# A nanobody against a GAF domain-containing protein from Burkholderiaceae

The nanobody covered a surface where a helix of the target lay alongside several strands and their connecting loops. Much of this patch of the Burkholderiaceae GAF domain-containing protein was hydrophobic, with arginines among the nonpolar side chains. All structures and effects on binding described here came from a structure prediction model, and none was measured in a laboratory.

Target sequence: MTNDDKPAAGDSQQQAEALQALAGYLERSLDRACSVIMMRHTADVCTVYLGDPESPRAELKQIGAISIPLANEMLASTSSGANLLQIGDQHYRFSRIFGQVDGVAAVVFAAL

Starting nanobody, numbered sequentially rather than by an antibody scheme: EVQLVESGGGLVQAGGSLRLSCVASGIDISTLYPAWYRQPPGNERDWVATIIRGDTEYADSVKGRFTVSRDNAKNTLYLQMNSLEPEDTATYYCWDFLTDIWGQGTLVTVSS

Here is the predicted structure of the unmutated complex.
């Protein structure tokens, strides 16, 4: 398939930045035995929560927001389902799946 | 202007098949991370299937019966639905993570 993995200007720096952000979120989710949940409900950013994706959105803890290009690079740099990645000096084992929270589309990263 | 337009819905008997299409315009679907969602009558939207760079992922309720695929030359995302059950009755929506754009939906009714 053309374009799916096409390099873009700055993509290696953007990939490193995206994976570092994901690692930070994953570390926080491990500390609380929960998931990282990314949701699009504004046009400008991807909102990041910690919690259980089966809970209502009001019960999730918003922990940040990231740019759409950064969130896109997180998706491009991870696989559907199980992932094992080295980011910096640490290894991260997690699943990435799509779902929903209160009917709003969500991407869930869950430590394994 | 980026648009997603679904088609292919209709009335079908249980056990039957339908193929849904989602045509993208204003952007190459090869650059998107598209998904199918569905909204049963009186319920919230539920995730159905996602395809990212050829990796596919399915909700448990549709695994083995539904197949998501993409034809980049036609700028079209497909959902092949086999062995349909009355519980599959819903409005089916195409959605894209990058743009957070939803199609207008196509209604699938599965009669017993």
């Amino acid at each position: 398939m053309t374009n799916d993995d096409k390099p873009a200007a700055g993509d290696s720096q953007q990939q490193a930045e995206a994976l570092q952000a994901l690692a930070g979120y994953l570390e926080r989710s491990l500390d609380r035995a929960c998931s990282v949940i990314m949701m699009r409900h504004t046009a400008d950013v991807c909102t990041v929560y910690l919690g259980d994706p089966e809970s209502p959105r009001a019960e999730l803890k918003q922990i940040g927001a990231i740019s759409i290009p950064l969130a896109n690079e997180m998706l491009a740099s991870t696989s559907s389902g199980a992932n094992l990645l080295q980011i910096g000096d640490q290894h991260y084992r997690f699943s990435r799946i799509f779902g929903q929270v209160d009917g709003v589309a969500a991407v869930v990263f869950a430590a394994l | 202007e980026v648009q997603l337009v679904e088609s292919g819905g209709g009335l079908v008997q249980a056990g039957g098949s339908l193929r849904l299409s989602c045509v993208a315009s204003g952007i190459d679907i090869s650059t998107l991370y598209p998904a199918w969602y569905r909204q049963p009558p009186g319920n919230e939207r539920d995730w159905v299937a996602t395809i990212i760079r050829g990796d596919t992922e399915y909700a448990d309720s549709v695994k083995g019966r539904f197949t998501v695929s993409r034809d980049n030359a036609k700028n079209t995302l497909y959902l092949q639905m086999n062995s349909l059950e009355p519980e599959d009755t819903a409005t089916y929506y195409c959605w894209d993570f990058l743009t957070d754009i939803w199609g207008q939906g196509t209604l699938v009714t599965v009669s017993s």

At the start, binder CDR3 lay against the target's R40 loop and helix. Y33 in CDR1 also touched the helix, while CDR2 and the framework gathered around the target's F98. Edits always refer to binder residues.

## CDR3 and CDR1 against the helix

The first design, F97L, ranked far worse than the start. Binder F97 had packed among the target's R40, C46, A71, L75 and V107, with its backbone hydrogen-bonded to R40. With leucine, the model could not place the nanobody reliably, suggesting that this hydrophobic site needed the broad phenyl ring.

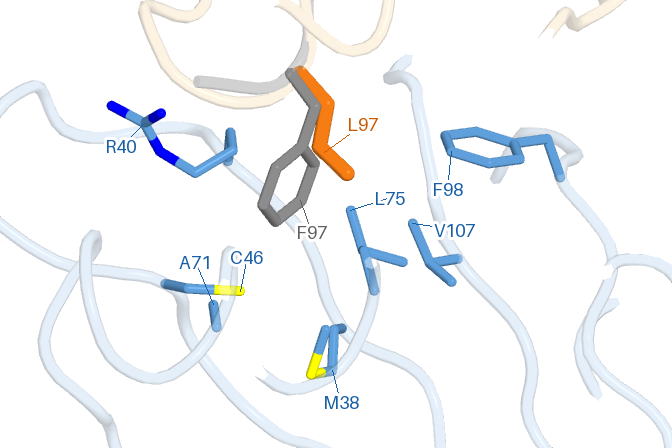
F97L overlaid on the earlier pose near target R40, C46, L75 and V107, with the old side chain gray, the new one orange and target residues blue. The close-ups each come from a single predicted structure, whose polar contacts are dashed; the text follows the consensus of the predictions, so the two can differ.

Y33L improved the modelled interface and was carried forward. Leucine kept the tyrosine's contacts with target N72 and L75. Binder L98 gained target I68, while binder Y37 and E57 lost packing on target G99 and I97, respectively. A smaller aliphatic side chain may have let the loops settle more comfortably against the helix.

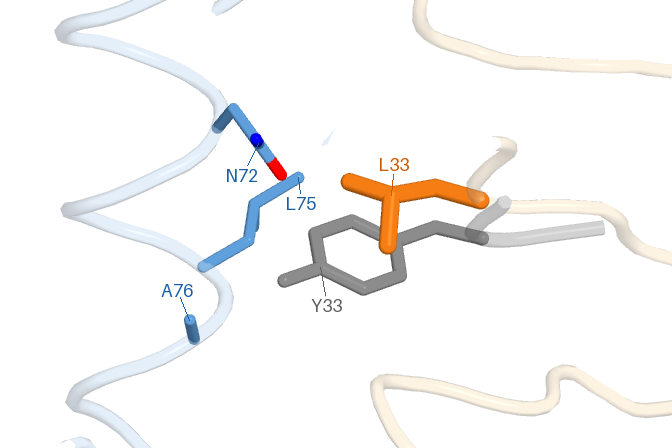
Y33L beside target N72, L75 and A76.

With L98F in CDR3, predicted affinity was lower than for the best design so far. Both side chains packed on target I68 and N72, and the backbone hydrogen bond to target R40 remained. The ring added bulk without finding a new partner, though the contacts did not explain the loss.

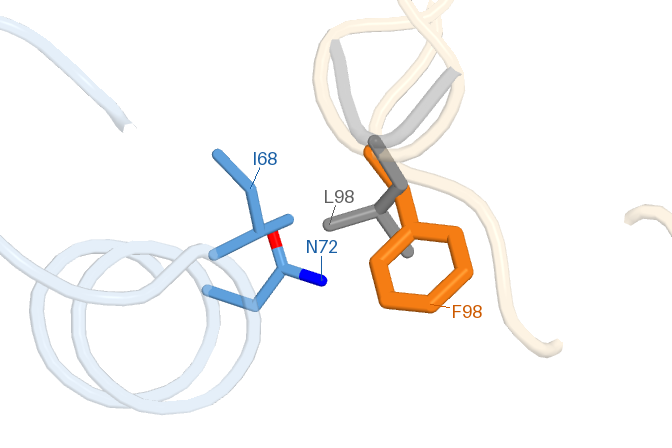
L98F beside target I68 and N72.

## CDR2 and the neighbouring CDR1 loop

I52V+E57Q ranked far worse. Binder I52 had packed on target L75 and F98, whereas valine only grazed L75. Binder E57 had by now formed a salt bridge with target R96; neutral glutamine lost it, while still touching target S80 and adding I97. Either edit could have been responsible.

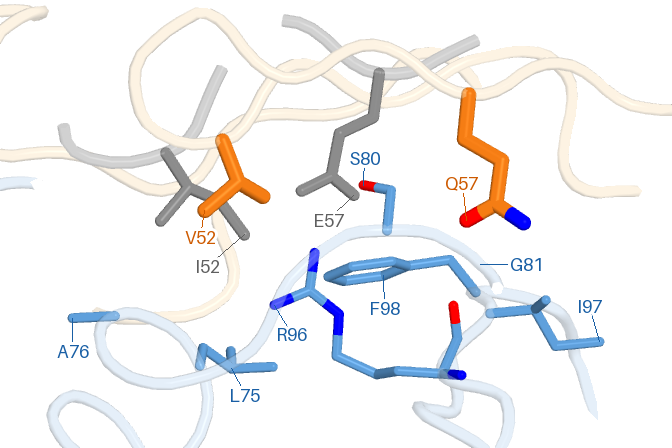
I52V+E57Q near target L75, S80, R96, I97 and F98.

The modelled interface deteriorated with P34L. Neither residue touched the target steadily, yet contacts shifted around it: binder L33 traded target N72 for F98, and binder I52 and F97 lost target F98 and V107, respectively. Binder W95 and F97 gained contacts elsewhere. Proline probably mattered indirectly, by shaping CDR1.

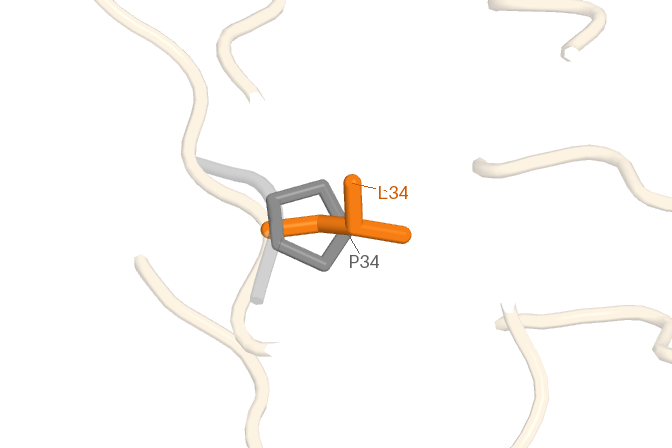
P34L, with no target residue close enough to be drawn.

E57R was expected to reduce affinity sharply. The glutamate had touched target S80 and paired with R96, and arginine left the binding mode uncertain. Bringing a positive charge toward R96 was plausibly unfavorable.

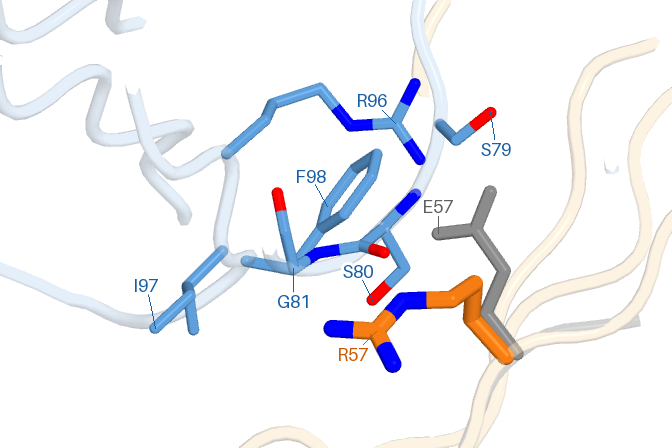
E57R overlaid on the earlier pose near target S80, R96 and F98.

For I52F, the ranking was far worse. The ring kept target L75 but exchanged F98 for R96. The salt bridge from binder E57 to R96 disappeared, as did the contact between binder L33 and target N72. The phenyl group seemed to disturb its neighbours' interactions.

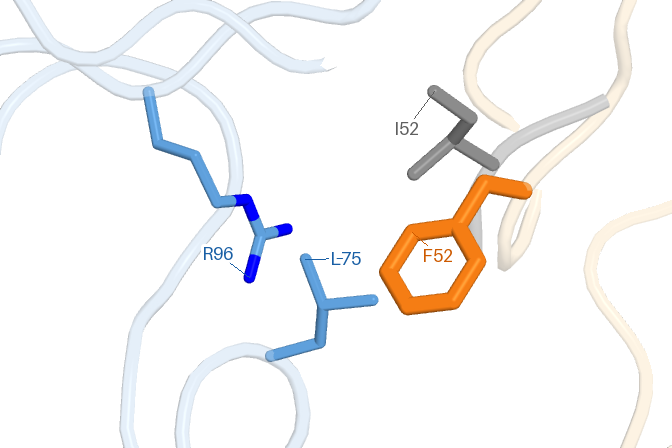
I52F beside target L75 and R96, with the old binder overlaid on the new pose.

E57L gave much lower predicted affinity. Leucine could not replace the glutamate's pairing with target R96, and no dependable complex emerged. The trouble with arginine therefore seemed to go beyond charge repulsion.

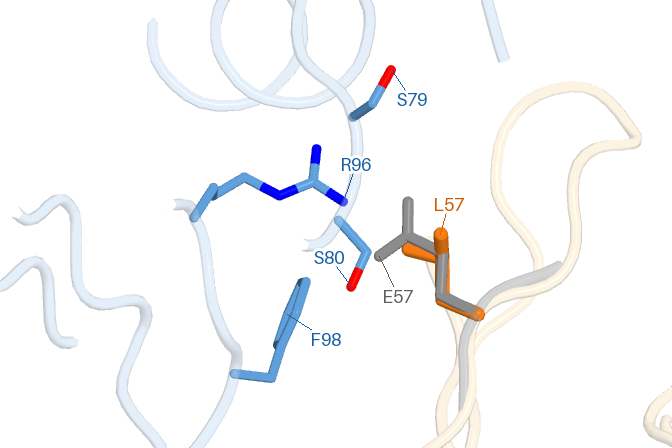
E57L overlaid on the earlier pose near target S80, R96 and F98.

## Around the target's R40

D100K ranked far worse. Aspartate had rested against target R40, so lysine would have brought two positive charges together. That repulsion may explain why the model found no convincing arrangement.

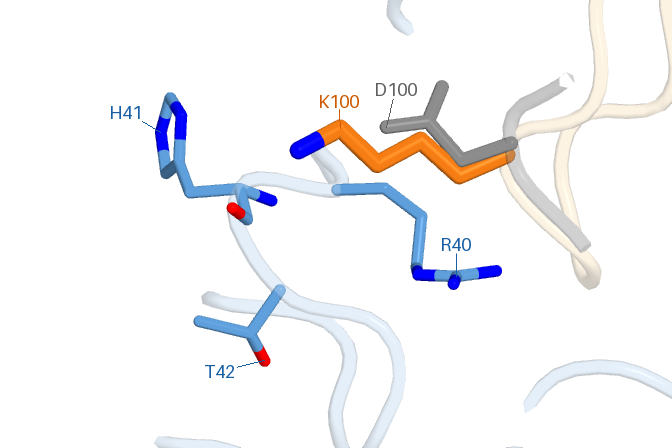
D100K near target R40, H41 and T42.

Predicted affinity also fell steeply with F97Y, and the placement became unreliable. Tyrosine added only a hydroxyl to the ring that had packed among target C46, A71, L75 and V107. The site probably had little room for it, or no partner to compensate for burying it.

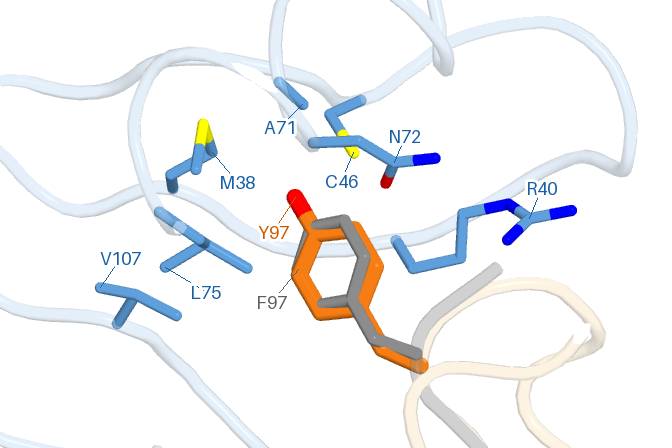
F97Y among target R40, C46, A71, L75 and V107.

With E57D+F97M, the modelled interface deteriorated severely. Aspartate shortened the acid that had reached target R96, and flexible methionine replaced the rigid ring beside target R40. Without a trustworthy pose, the two effects could not be separated.

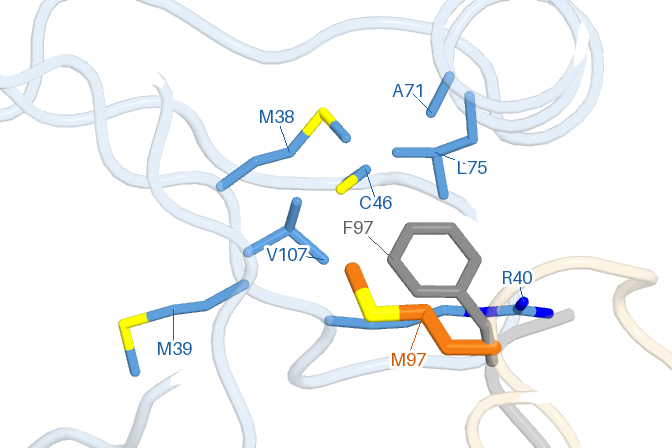
F97M near target M38, R40, C46, L75 and V107.

## The CDR2 and CDR3 flanks

I52Y+D100N ranked better and became the best design so far, retaining L33. Tyrosine kept isoleucine's contact with target L75 but not F98, and asparagine stayed against target R40. Binder W95 gained R40, while binder L33 lost target N72. These modest changes did not explain the gain or show which edit supplied it, but a negative charge at binder position 100 appeared dispensable.

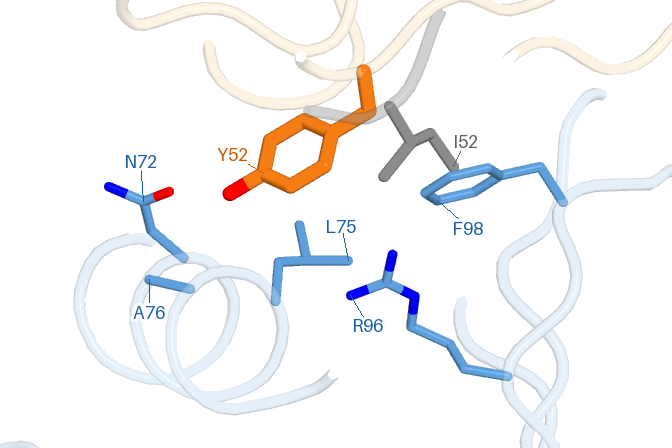
I52Y near target L75, R96 and F98, with the old binder overlaid on the new pose.

R53F+W95T was expected to reduce affinity greatly. Binder R53 had only brushed target A76, whereas W95 had packed on target R40 and A105. The variant could not be positioned with confidence. Losing the large indole was the likelier cause, although the pair did not isolate it.

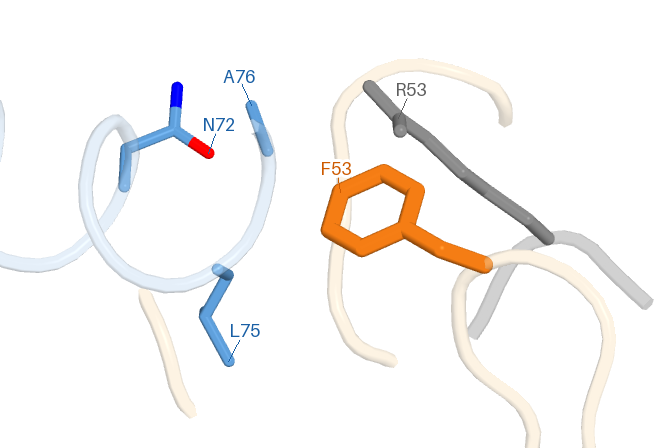
R53F overlaid on the earlier pose near target N72, L75 and A76.

On its own, E57D ranked far worse. In the best design so far, the glutamate made only a glancing contact with target F98, and aspartate actually gained a hydrogen bond to that residue's backbone. The contacts did not account for the outcome, but keeping the charge was evidently not enough.

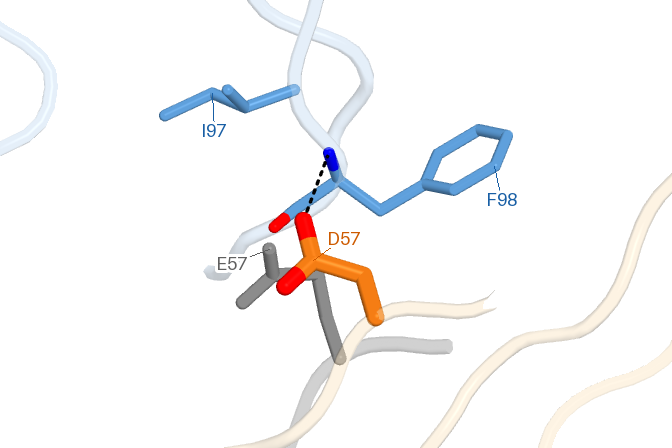
E57D beside target I97 and F98.

Y52W+N100K brought a large drop in predicted affinity and left the pose unresolved. Tryptophan enlarged the side chain that had lain on target L75, and lysine again put positive charge where its predecessor had touched target R40. Given D100K, lysine might have sufficed, so tryptophan could not be judged separately.

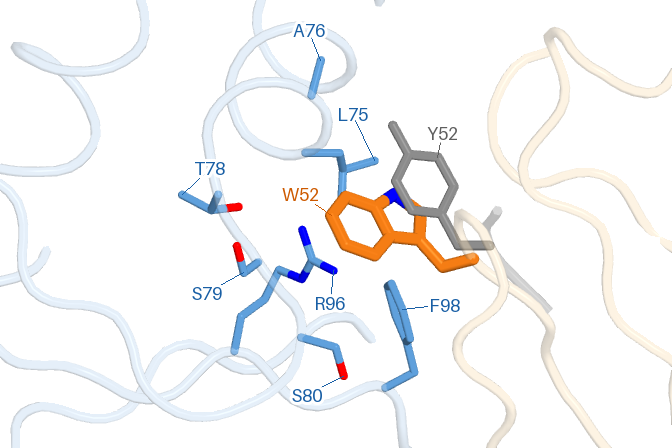
Y52W overlaid on the earlier pose near target L75, A76, R96 and F98.

The modelled interface deteriorated badly with W95F. Tryptophan had spanned target R40 and A105, and the smaller ring yielded no credible docking. The site seemed to need the indole's size or shape, beyond aromatic character alone.

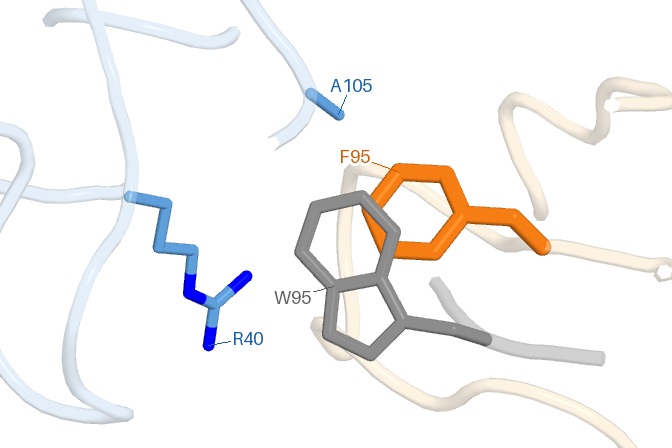
W95F beside target R40 and A105.

## Side chains facing the helix

L98F, now made alongside L33, Y52 and N100, gave higher predicted affinity and was kept. Binder F98 preserved leucine's packing on target I68 and N72 and its backbone hydrogen bond to R40, and this time it also reached L75. Binder N100 gained a hydrogen bond to the backbone of target T42. The intervening edits had perhaps positioned CDR3 so that the ring could cover more of the helix.

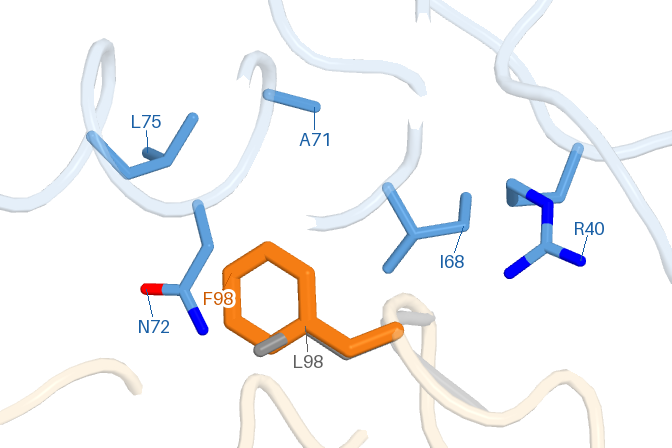
L98F near target R40, I68, N72 and L75.

Y52V ranked worse. Tyrosine had by then packed on both target L75 and F98; valine retained only L75, and the pose shifted. Binder L33 also lost target F98, which binder W47 picked up, and binder Y37 moved from target V104 and A105 to G99. Valine was probably too short to bridge helix and strand.

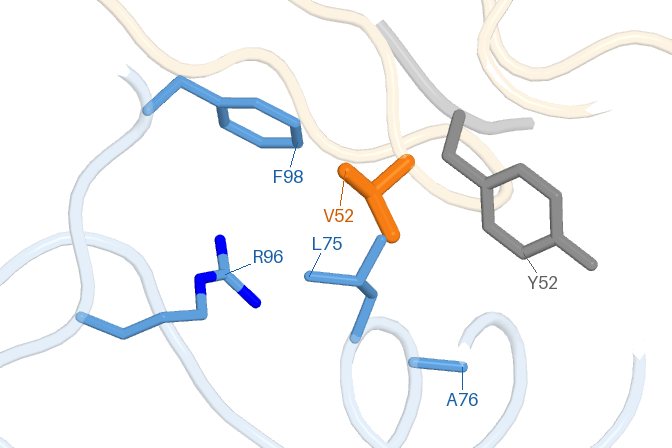
Y52V near target L75 and F98, with the old binder overlaid on the new pose.

## The interface as a whole

The best design overall carried Y33L+I52Y+L98F+D100N. It ranked far better than the start, and its interface was predicted with confidence.

Final nanobody: EVQLVESGGGLVQAGGSLRLSCVASGIDISTLLPAWYRQPPGNERDWVATIYRGDTEYADSVKGRFTVSRDNAKNTLYLQMNSLEPEDTATYYCWDFFTNIWGQGTLVTVSS

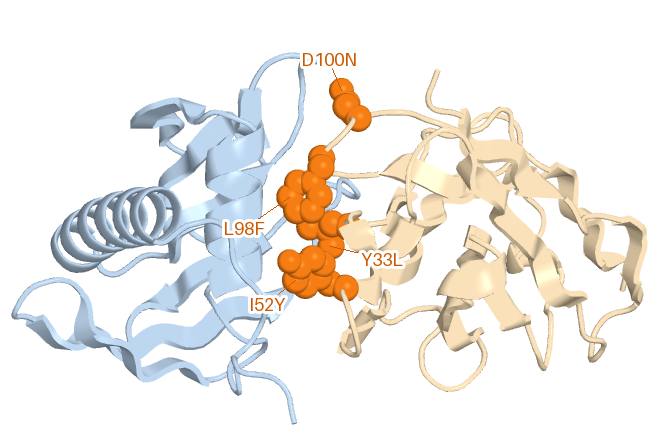
The final complex, with the target pale blue, the binder pale orange and side chains that differ from the start as orange spheres.

The predictions favored a binder built around an aromatic CDR3. Phenylalanine at binder position 97 filled the site lined by target M38, M39, R40, C46 and V107, and tryptophan at 95 covered target R40 and A105. The backbones of binder residues 97 and 98 hydrogen-bonded to R40. Phenylalanine suited binder position 98, against the helix, only in the later background, so a rejected edit could merit another try once its surroundings had changed.

Over target L75 and F98, the model preferred leucine at binder position 33 and tyrosine at 52, the latter introduced together with asparagine at 100 beside target R40 and T42. It also favored keeping binder P34 and E57, despite their absent or modest final contacts. Framework residues Y37 and W47, never edited, covered the target loop around A105.

The predictions argued against leucine or tyrosine at binder position 97, a smaller ring at 95, valine or phenylalanine at 52, replacing the glutamate at 57, and lysine at 100 next to the target's R40.